# Changing a nanobody against a DinB-like protein

The target is a DinB-like domain-containing protein from Bacteroidota.

Target sequence: MKAQLLSTLENARQYTMNVAAAMPADNYAFKPDTATWSFNDLLHHIGYGITWCNENYILRKQADWNPPAVTKDAAATQAYLSECFNILQKSIEKTDTDENIIHGFYATLDHITHHRGQATTYLRCQGVTPPEYTY

Starting nanobody, numbered sequentially along the chain: QVQLQESGGGLVQPGGSLRLSCAASGSITSRHVVGWYRQAPGKQREPVAISAVGLPPIYAEPVKGRFTISRDNAQNKVYLQMNSLKPEDTAVYYCWLFNTPPFESSWGQGTQVTVSS

Backbone model:
């Protein structure tokens, strides 16, 4: 079961990082509407959501919602997002697959999928065709 | 909130088959992740089979190729077809449903499966 979860996570990472890389760095500040997140904020939120779900559901630490400061640099945001995926991967690798891992995994996958779908719309607003969805 | 009730457990000989059924009190939708867990005597409850729409079903290694999870959303039911049963499969089997959101698990009461000669 662990290998199947890790394979699904790697597919989610690859597609999410491809979406992030498809936006020109100069367009990371883009907002579809003044009341929305920028593309940069949206990616940061995806990354923090991964770490929050890992801490609260998998590690069962009662961590408050307290995201780190958002960087304005596209490369730094992509590096943060990639590291958030690494944190979850390590938790799955280190732990026997139990109900906490399963709960945290599917909660995290839902959150990634939801906001990544929004991110592909941001790409289209900037005239960028999103990468092919591989699931 | 959603209530789950398992059925189809019982005593079966090694190499036999059983089909577990799980009835939900509410609608099972494409947003729900569904599955089966089991708890053998003296062990922790462990995942057996998981189904999420749009993904291949996943199975615990000891049951892969012998067990099949399926779902009937129209009847609000989840099934576990268990073939080639072994004494090691003896456990209480729990139906599991996961809401996405609000990221809450619902558990059935469990059904006993005993594989013995």
């Amino acid at each position: 079961m662990k290998a199947q979860l890790l394979s699904t996570l790697e597919n989610a990472r690859q597609y999410t990082m491809n979406v992030a890389a498809a936006m020109p760095a100069d367009n990371y500040a883009f907002k579809p509407d003044t009341a929305t997140w920028s593309f940069n904020d949206l990616l940061h939120h995806i990354g923090y959501g991964i770490t929050w779900c890992n801490e609260n559901y998998i590690l069962r630490k009662q961590a408050d919602w307290n995201p780190p400061a958002v960087t304005k640099d596209a490369a730094a945001t992509q590096a943060y997002l990639s590291e958030c995926f690494n944190i979850l991967q390590k938790s799955i690798e280190k732990t026997d697959t139990d109900e906490n891992i399963i709960h945290g995994f599917y909660a995290t996958l839902d959150h990634i999928t939801h906001h990544r779908g929004q991110a592909t719309t941001y790409l289209r607003c900037q005239g960028v065709t999103p990468p092919e969805y591989t699931y | 909130q959603v209530q789950l009730q398992e059925s189809g457990g019982g005593l079966v000989q090694p190499g036999g088959s059983l089909r577990l059924s799980c009835a939900a009190s509410g609608s099972i939708t494409s947003r729900h992740v569904v599955g089966w867990y089991r708890q053998a005597p003296g062990k922790q409850r462990e995942p057996v089979a998981i189904s999420a729409v749009g993904l291949p079903p996943i199975y615990a290694e000891p049951v892969k190729g012998r067990f099949t999870i399926s779902r009937d959303n129209a009847q609000n039911k989840v099934y576990l077809q268990m073939n080639s049963l072994k004494p090691e499969d003896t456990a209480v089997y729990y139906c599991w449903l996961f809401n996405t959101p609000p990221f809450e698990s619902s558990w059935g009461q469990g059904t006993q499966v005993t594989v013995s000669s």

All structures and binding effects described here are predicted by computation, and none has been measured.

Variant 1. Y59R+F98W alters two binder residues: Y59 in CDR2, whose backbone hydrogen-bonds to target Q4, and F98 in CDR3, which lies against target H103, Y106 and A107. The variant ranks far lower than the starting design, which remains the template. No reliable binding pose emerges; the larger ring may crowd the target helix, but the new charge could also be responsible.

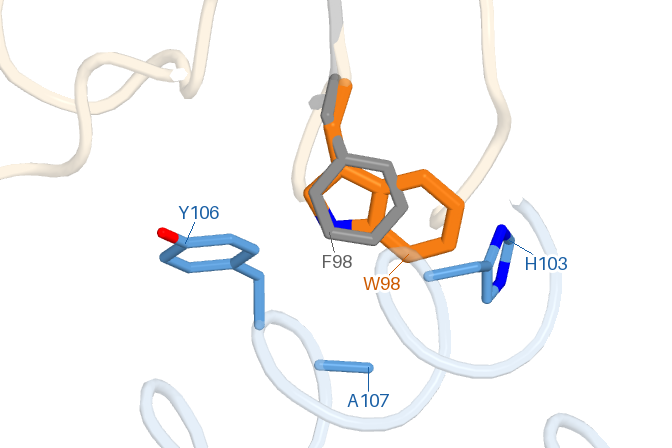
F98W overlaid on the template's pose, with the old side chain gray, the new one orange and target H103, Y106 and A107 blue. Here and below, any dashes link polar atoms that lie close in one sampled model; a bond that most other predictions lack is treated as absent in the text.

Variant 2. S105N enlarges a CDR3 serine that only grazes target H103. Computed binding goes down sharply. The binder cannot be placed with confidence, and so slight an original contact does little to explain why.

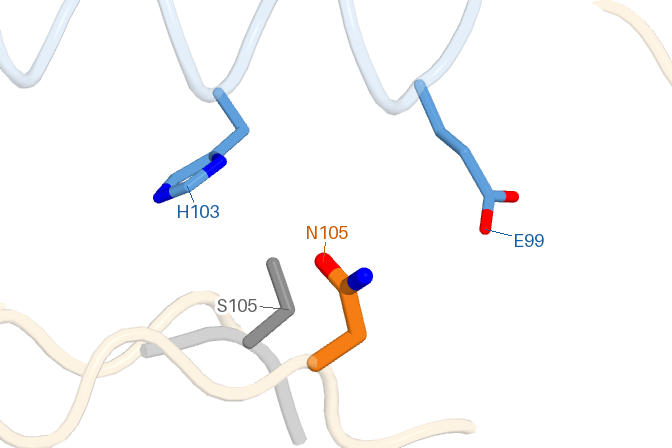
S105N beside target E99 and H103.

Variant 3. F98Y+T100R adds a hydroxyl to the ring facing target H103, Y106 and A107, and replaces a CDR3 threonine resting on target D110. This pair is far inferior by the score. Although arginine could in principle pair with aspartate, no dependable complex is predicted, perhaps because one or both side chains are too large.

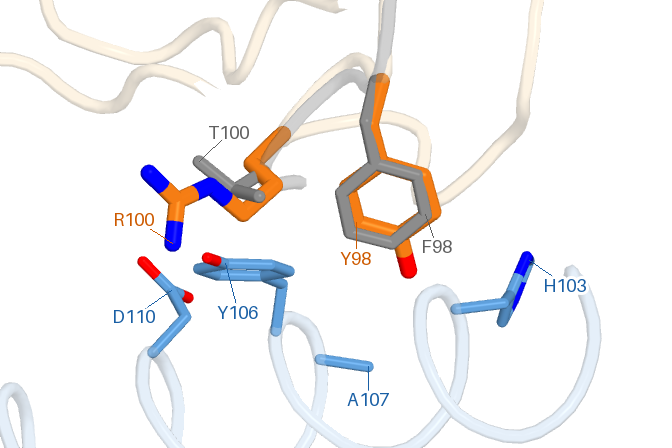
F98Y+T100R on the template's pose, with target H103, Y106, A107 and D110.

Variant 4. F98I puts a branched aliphatic side chain in place of the ring that meets target H103, Y106 and A107. It is expected to be a much weaker binder. The pose becomes uncertain, suggesting that a flat ring suits this stretch of helix.

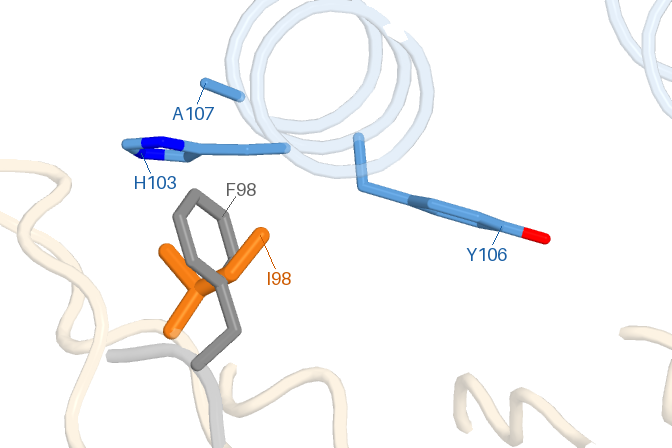
F98I with target H103, Y106 and A107.

Variant 5. I50T+W96I shrinks two hydrophobic residues: I50 in CDR2, which touches target M1, I102 and Y106, and W96 in CDR3, which also meets I102. The result ranks far worse and has no trustworthy pose. Lost nonpolar cover around target I102 is a plausible cause, though the two changes cannot be separated.

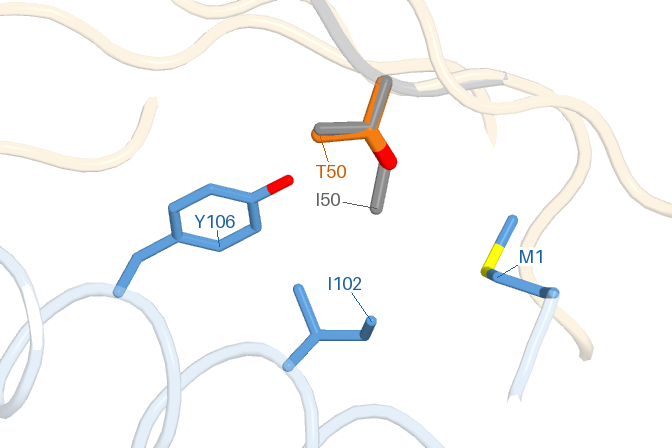
I50T on the template's pose, with target M1, I102 and Y106.

Variant 6. I50Y brings an aromatic ring to that same contact with target M1, I102 and Y106. Computed binding falls steeply. The prediction settles on no clear arrangement, possibly because tyrosine overfills a space that accommodates isoleucine.

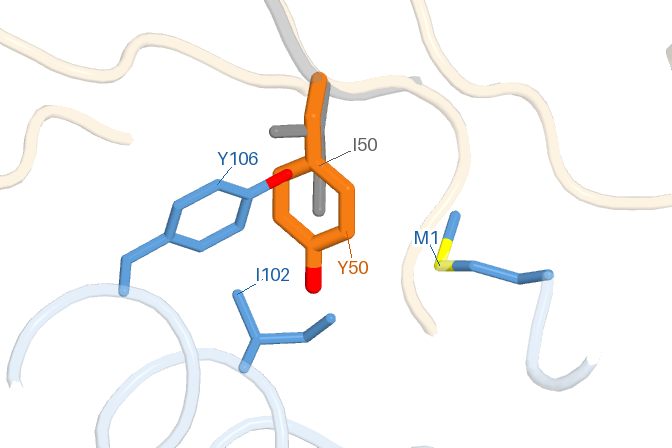
I50Y overlaid on the template's pose near target M1, I102 and Y106.

Variant 7. L55V shortens a CDR2 residue lying against target T8 and Y135. The variant ranks higher and becomes the template. Valine keeps T8 and trades Y135 for target L109. Binder A52 and I58 now reach target Y106, and the backbone of binder G54 hydrogen-bonds to target Y133, while I50 leaves target M1. The shorter side chain probably lets the loop sit closer.

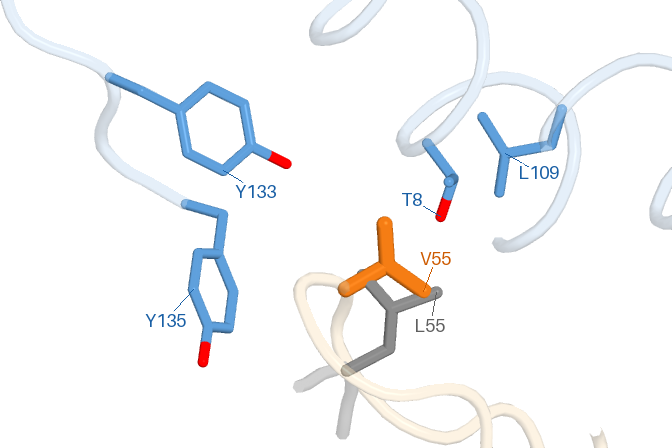
L55V among target T8, L109, Y133 and Y135.

Variant 8. A52D introduces a charge where a CDR2 alanine meets target Y106. A much weaker binder is expected. No convincing pose is found, plausibly because burying a carboxylate against an aromatic ring strips away water without supplying a countercharge.

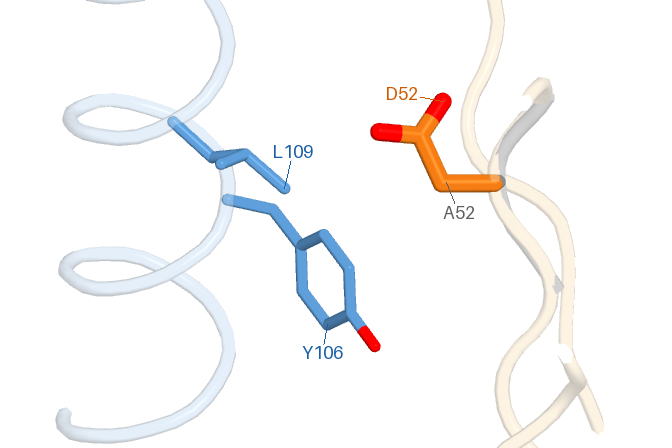
A52D on the template's pose, with target Y106 and L109.

Variant 9. I58A trims a CDR2 side chain that touches target M1, Q4, L5 and Y106. Computed binding goes up, and the change joins L55V in the template. Alanine retains only M1, but binder I50 regains that residue, Y59 forms a backbone-to-backbone hydrogen bond with it, and F103 reaches target Y57. Removing bulk may let the rest of the binder seat better.

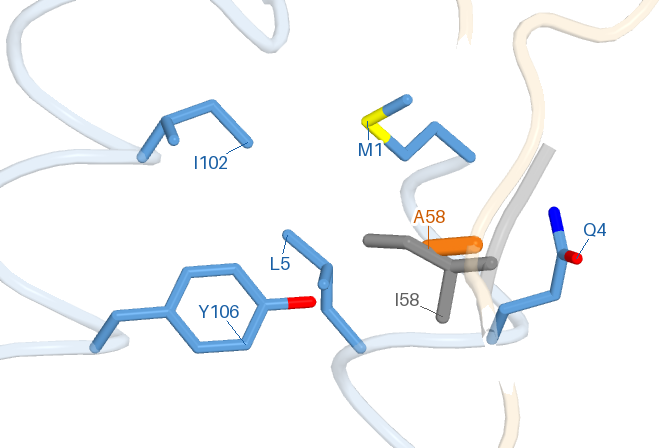
I58A with target M1, Q4, L5, I102 and Y106.

Variant 10. I50P+Y59R replaces the isoleucine against target M1, I102 and Y106, and the tyrosine whose backbone bonds to target M1 and Q4. The combination ranks far lower, with its placement unresolved. Proline lacks a backbone NH and may distort the strand, although Y59R, also present in variant 1, could contribute.

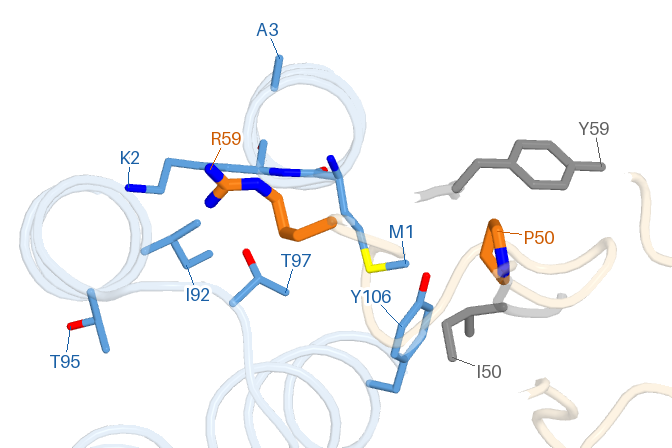
I50P+Y59R on the template's pose, with target residues including M1, T97 and Y106.

Variant 11. F103M substitutes a flexible chain for a CDR3 ring touching target Y57, A107 and D110. The ranking is about the same, so the template stays. Methionine contacts target Y57, H103 and A107. New contacts elsewhere, including a hydrogen bond from binder S105 to target H103, may offset the loss of Y59's bond to target M1 and F98's contact with target Y106.

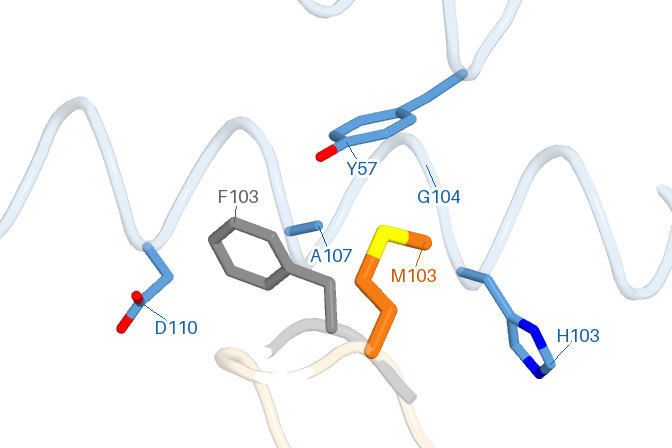
F103M with target Y57, H103, G104, A107 and D110.

Variant 12. T100Y replaces a threonine that, in this template, both touches and hydrogen-bonds to target D110. By the score it is far inferior. Tyrosine lies against target A107 and D110 without that bond, while binder F98 loses target Y106 and F103 loses D110. The ring probably sacrifices a short polar interaction and displaces its neighbours.

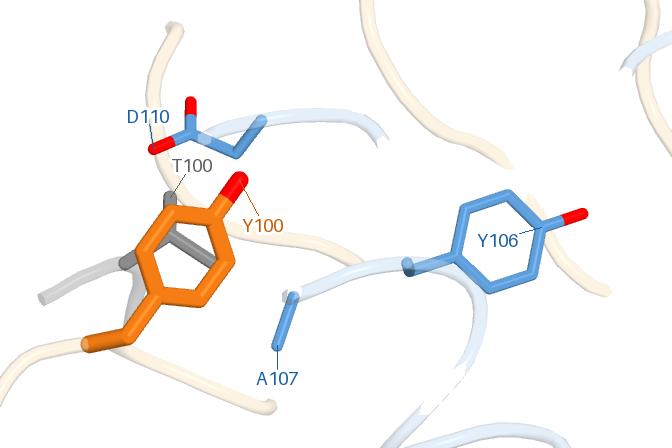
T100Y beside target Y106, A107 and D110.

Variant 13. G54A+F103P changes the CDR2 glycine whose backbone bonds to target Y133 and the ring against target Y57, A107 and D110. The pair ranks better, and both are carried forward. A54 keeps its bond and P103 keeps Y57 and A107, but hydrogen bonds from Y59 to target M1 and from T100 to D110 disappear. The contacts do not explain the gain; either change might help by stiffening its loop.

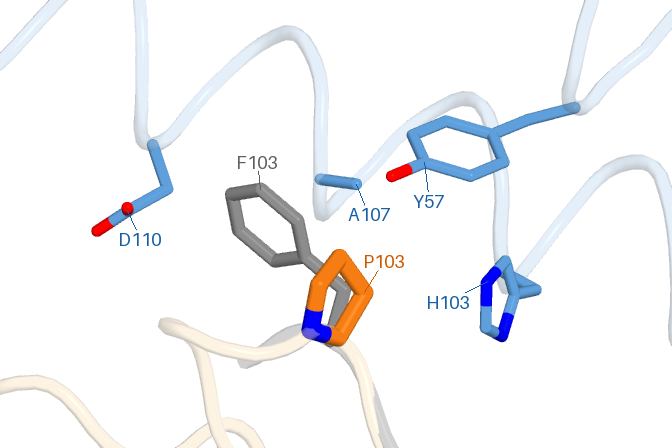
F103P with target Y57, H103, A107 and D110.

Variant 14. S105N is now made in the updated template, where the serine still only brushes target H103. It ranks far worse. Asparagine makes no closer contact, and three binder residues lose target partners: R31 in CDR1 loses D110, F98 loses Y106 and P103 loses A107. Together with variant 2, this suggests that asparagine here disturbs how CDR3 sits.

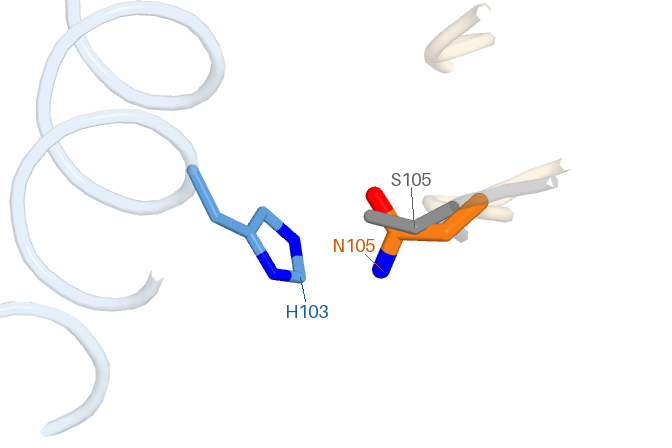
S105N next to target H103.

Variant 15. P57A+P102T+P103F replaces three binder prolines: P57 in CDR2 skims target Q4, P102 in CDR3 has no lasting target contact, and P103 touches target Y57 and A107. The variant is superior by the score and becomes the template. The restored F103 spans target Y57, H103, G104 and A107, binder W96 touches and hydrogen-bonds to H103, and T100 reaches target Y106. Meanwhile R31 loses its packing against target D110, and F98 leaves Y106. A freer CDR3 may fit the helix better, but no single change can be credited.

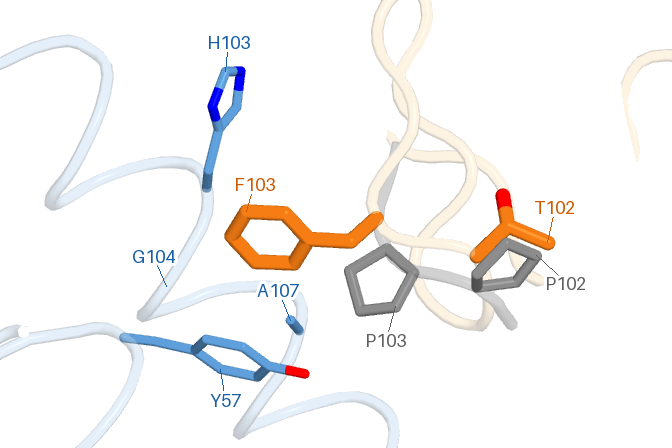
P102T+P103F with target Y57, H103, G104 and A107.

Variant 16. S105D puts an acid in place of the serine, which now hydrogen-bonds to target H103. Computed binding drops greatly, and no reliable pose remains. Repulsion from target E99 is possible, but neutral asparagine also fares badly, so size or shape may matter too.

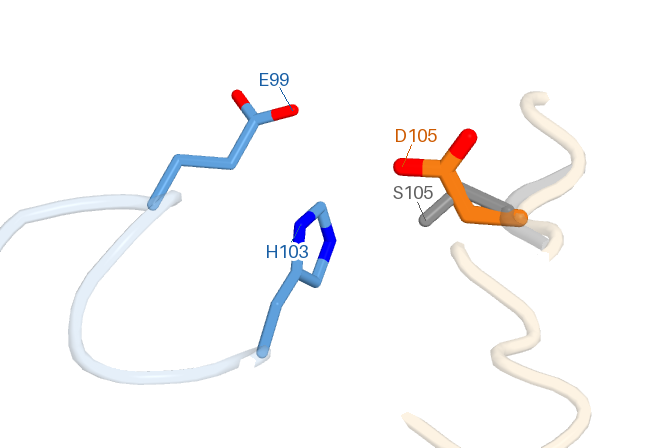
S105D on the template's pose, with target E99 and H103.

Variant 17. V55I+F98Y+S105A changes the valine against target T8 and L109, the ring against target H103 and A107, and the serine bonded to H103. This variant ranks much lower and is set aside. I55 trades L109 for target Y106, Y98 adds a hydrogen bond to the H103 backbone, and A58 reaches target Q4. However, A105 cannot make serine's bond, and binder F103 loses H103. These losses may outweigh the gains, though the changes are not isolated.

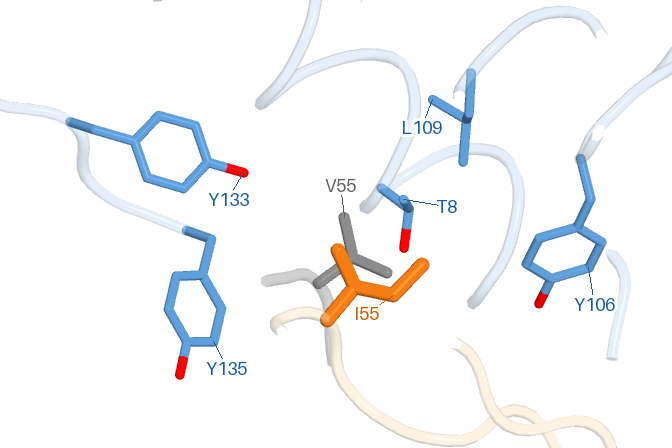
V55I among target T8, Y106, L109, Y133 and Y135.

The best design is variant 15, which carries G54A+L55V+P57A+I58A+P102T relative to the start. It ranks far higher than the starting design, and its interface is predicted with confidence.

Final sequence: QVQLQESGGGLVQPGGSLRLSCAASGSITSRHVVGWYRQAPGKQREPVAISAVAVPAAYAEPVKGRFTISRDNAQNKVYLQMNSLKPEDTAVYYCWLFNTPTFESSWGQGTQVTVSS

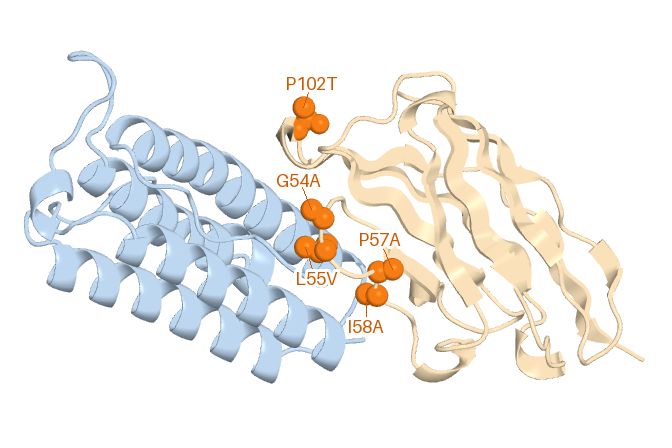
The final complex, with the target pale blue, the binder pale orange and side chains that differ from the start as orange spheres.

Against this target, the predictions favor hydrophobic cover for the helix bearing I102, H103, Y106 and A107, supplied by binder V33, I50 and A52 and the rings of W96, F98 and F103. Position 103 is comparatively tolerant, since methionine ranks about level with phenylalanine. In CDR2 they favor compact side chains: valine at 55 against target T8 and L109, and alanine at 58 against target M1.

Around this core, the favored design keeps small hydroxyl residues, with T100 bonding to target D110 and S105 to target H103. Binder R31 and R45 form salt bridges with target D110 and E99, respectively, although neither arginine is varied here. The backbones of A54 and Y59 bond to target Y133 and Q4.

The predictions disfavor tyrosine at binder positions 50 and 100, aspartate at 52, isoleucine at 98, and asparagine or aspartate at 105. Larger rings at 98 and arginine at 59 appear only in combinations that rank poorly, so the case against them is less certain.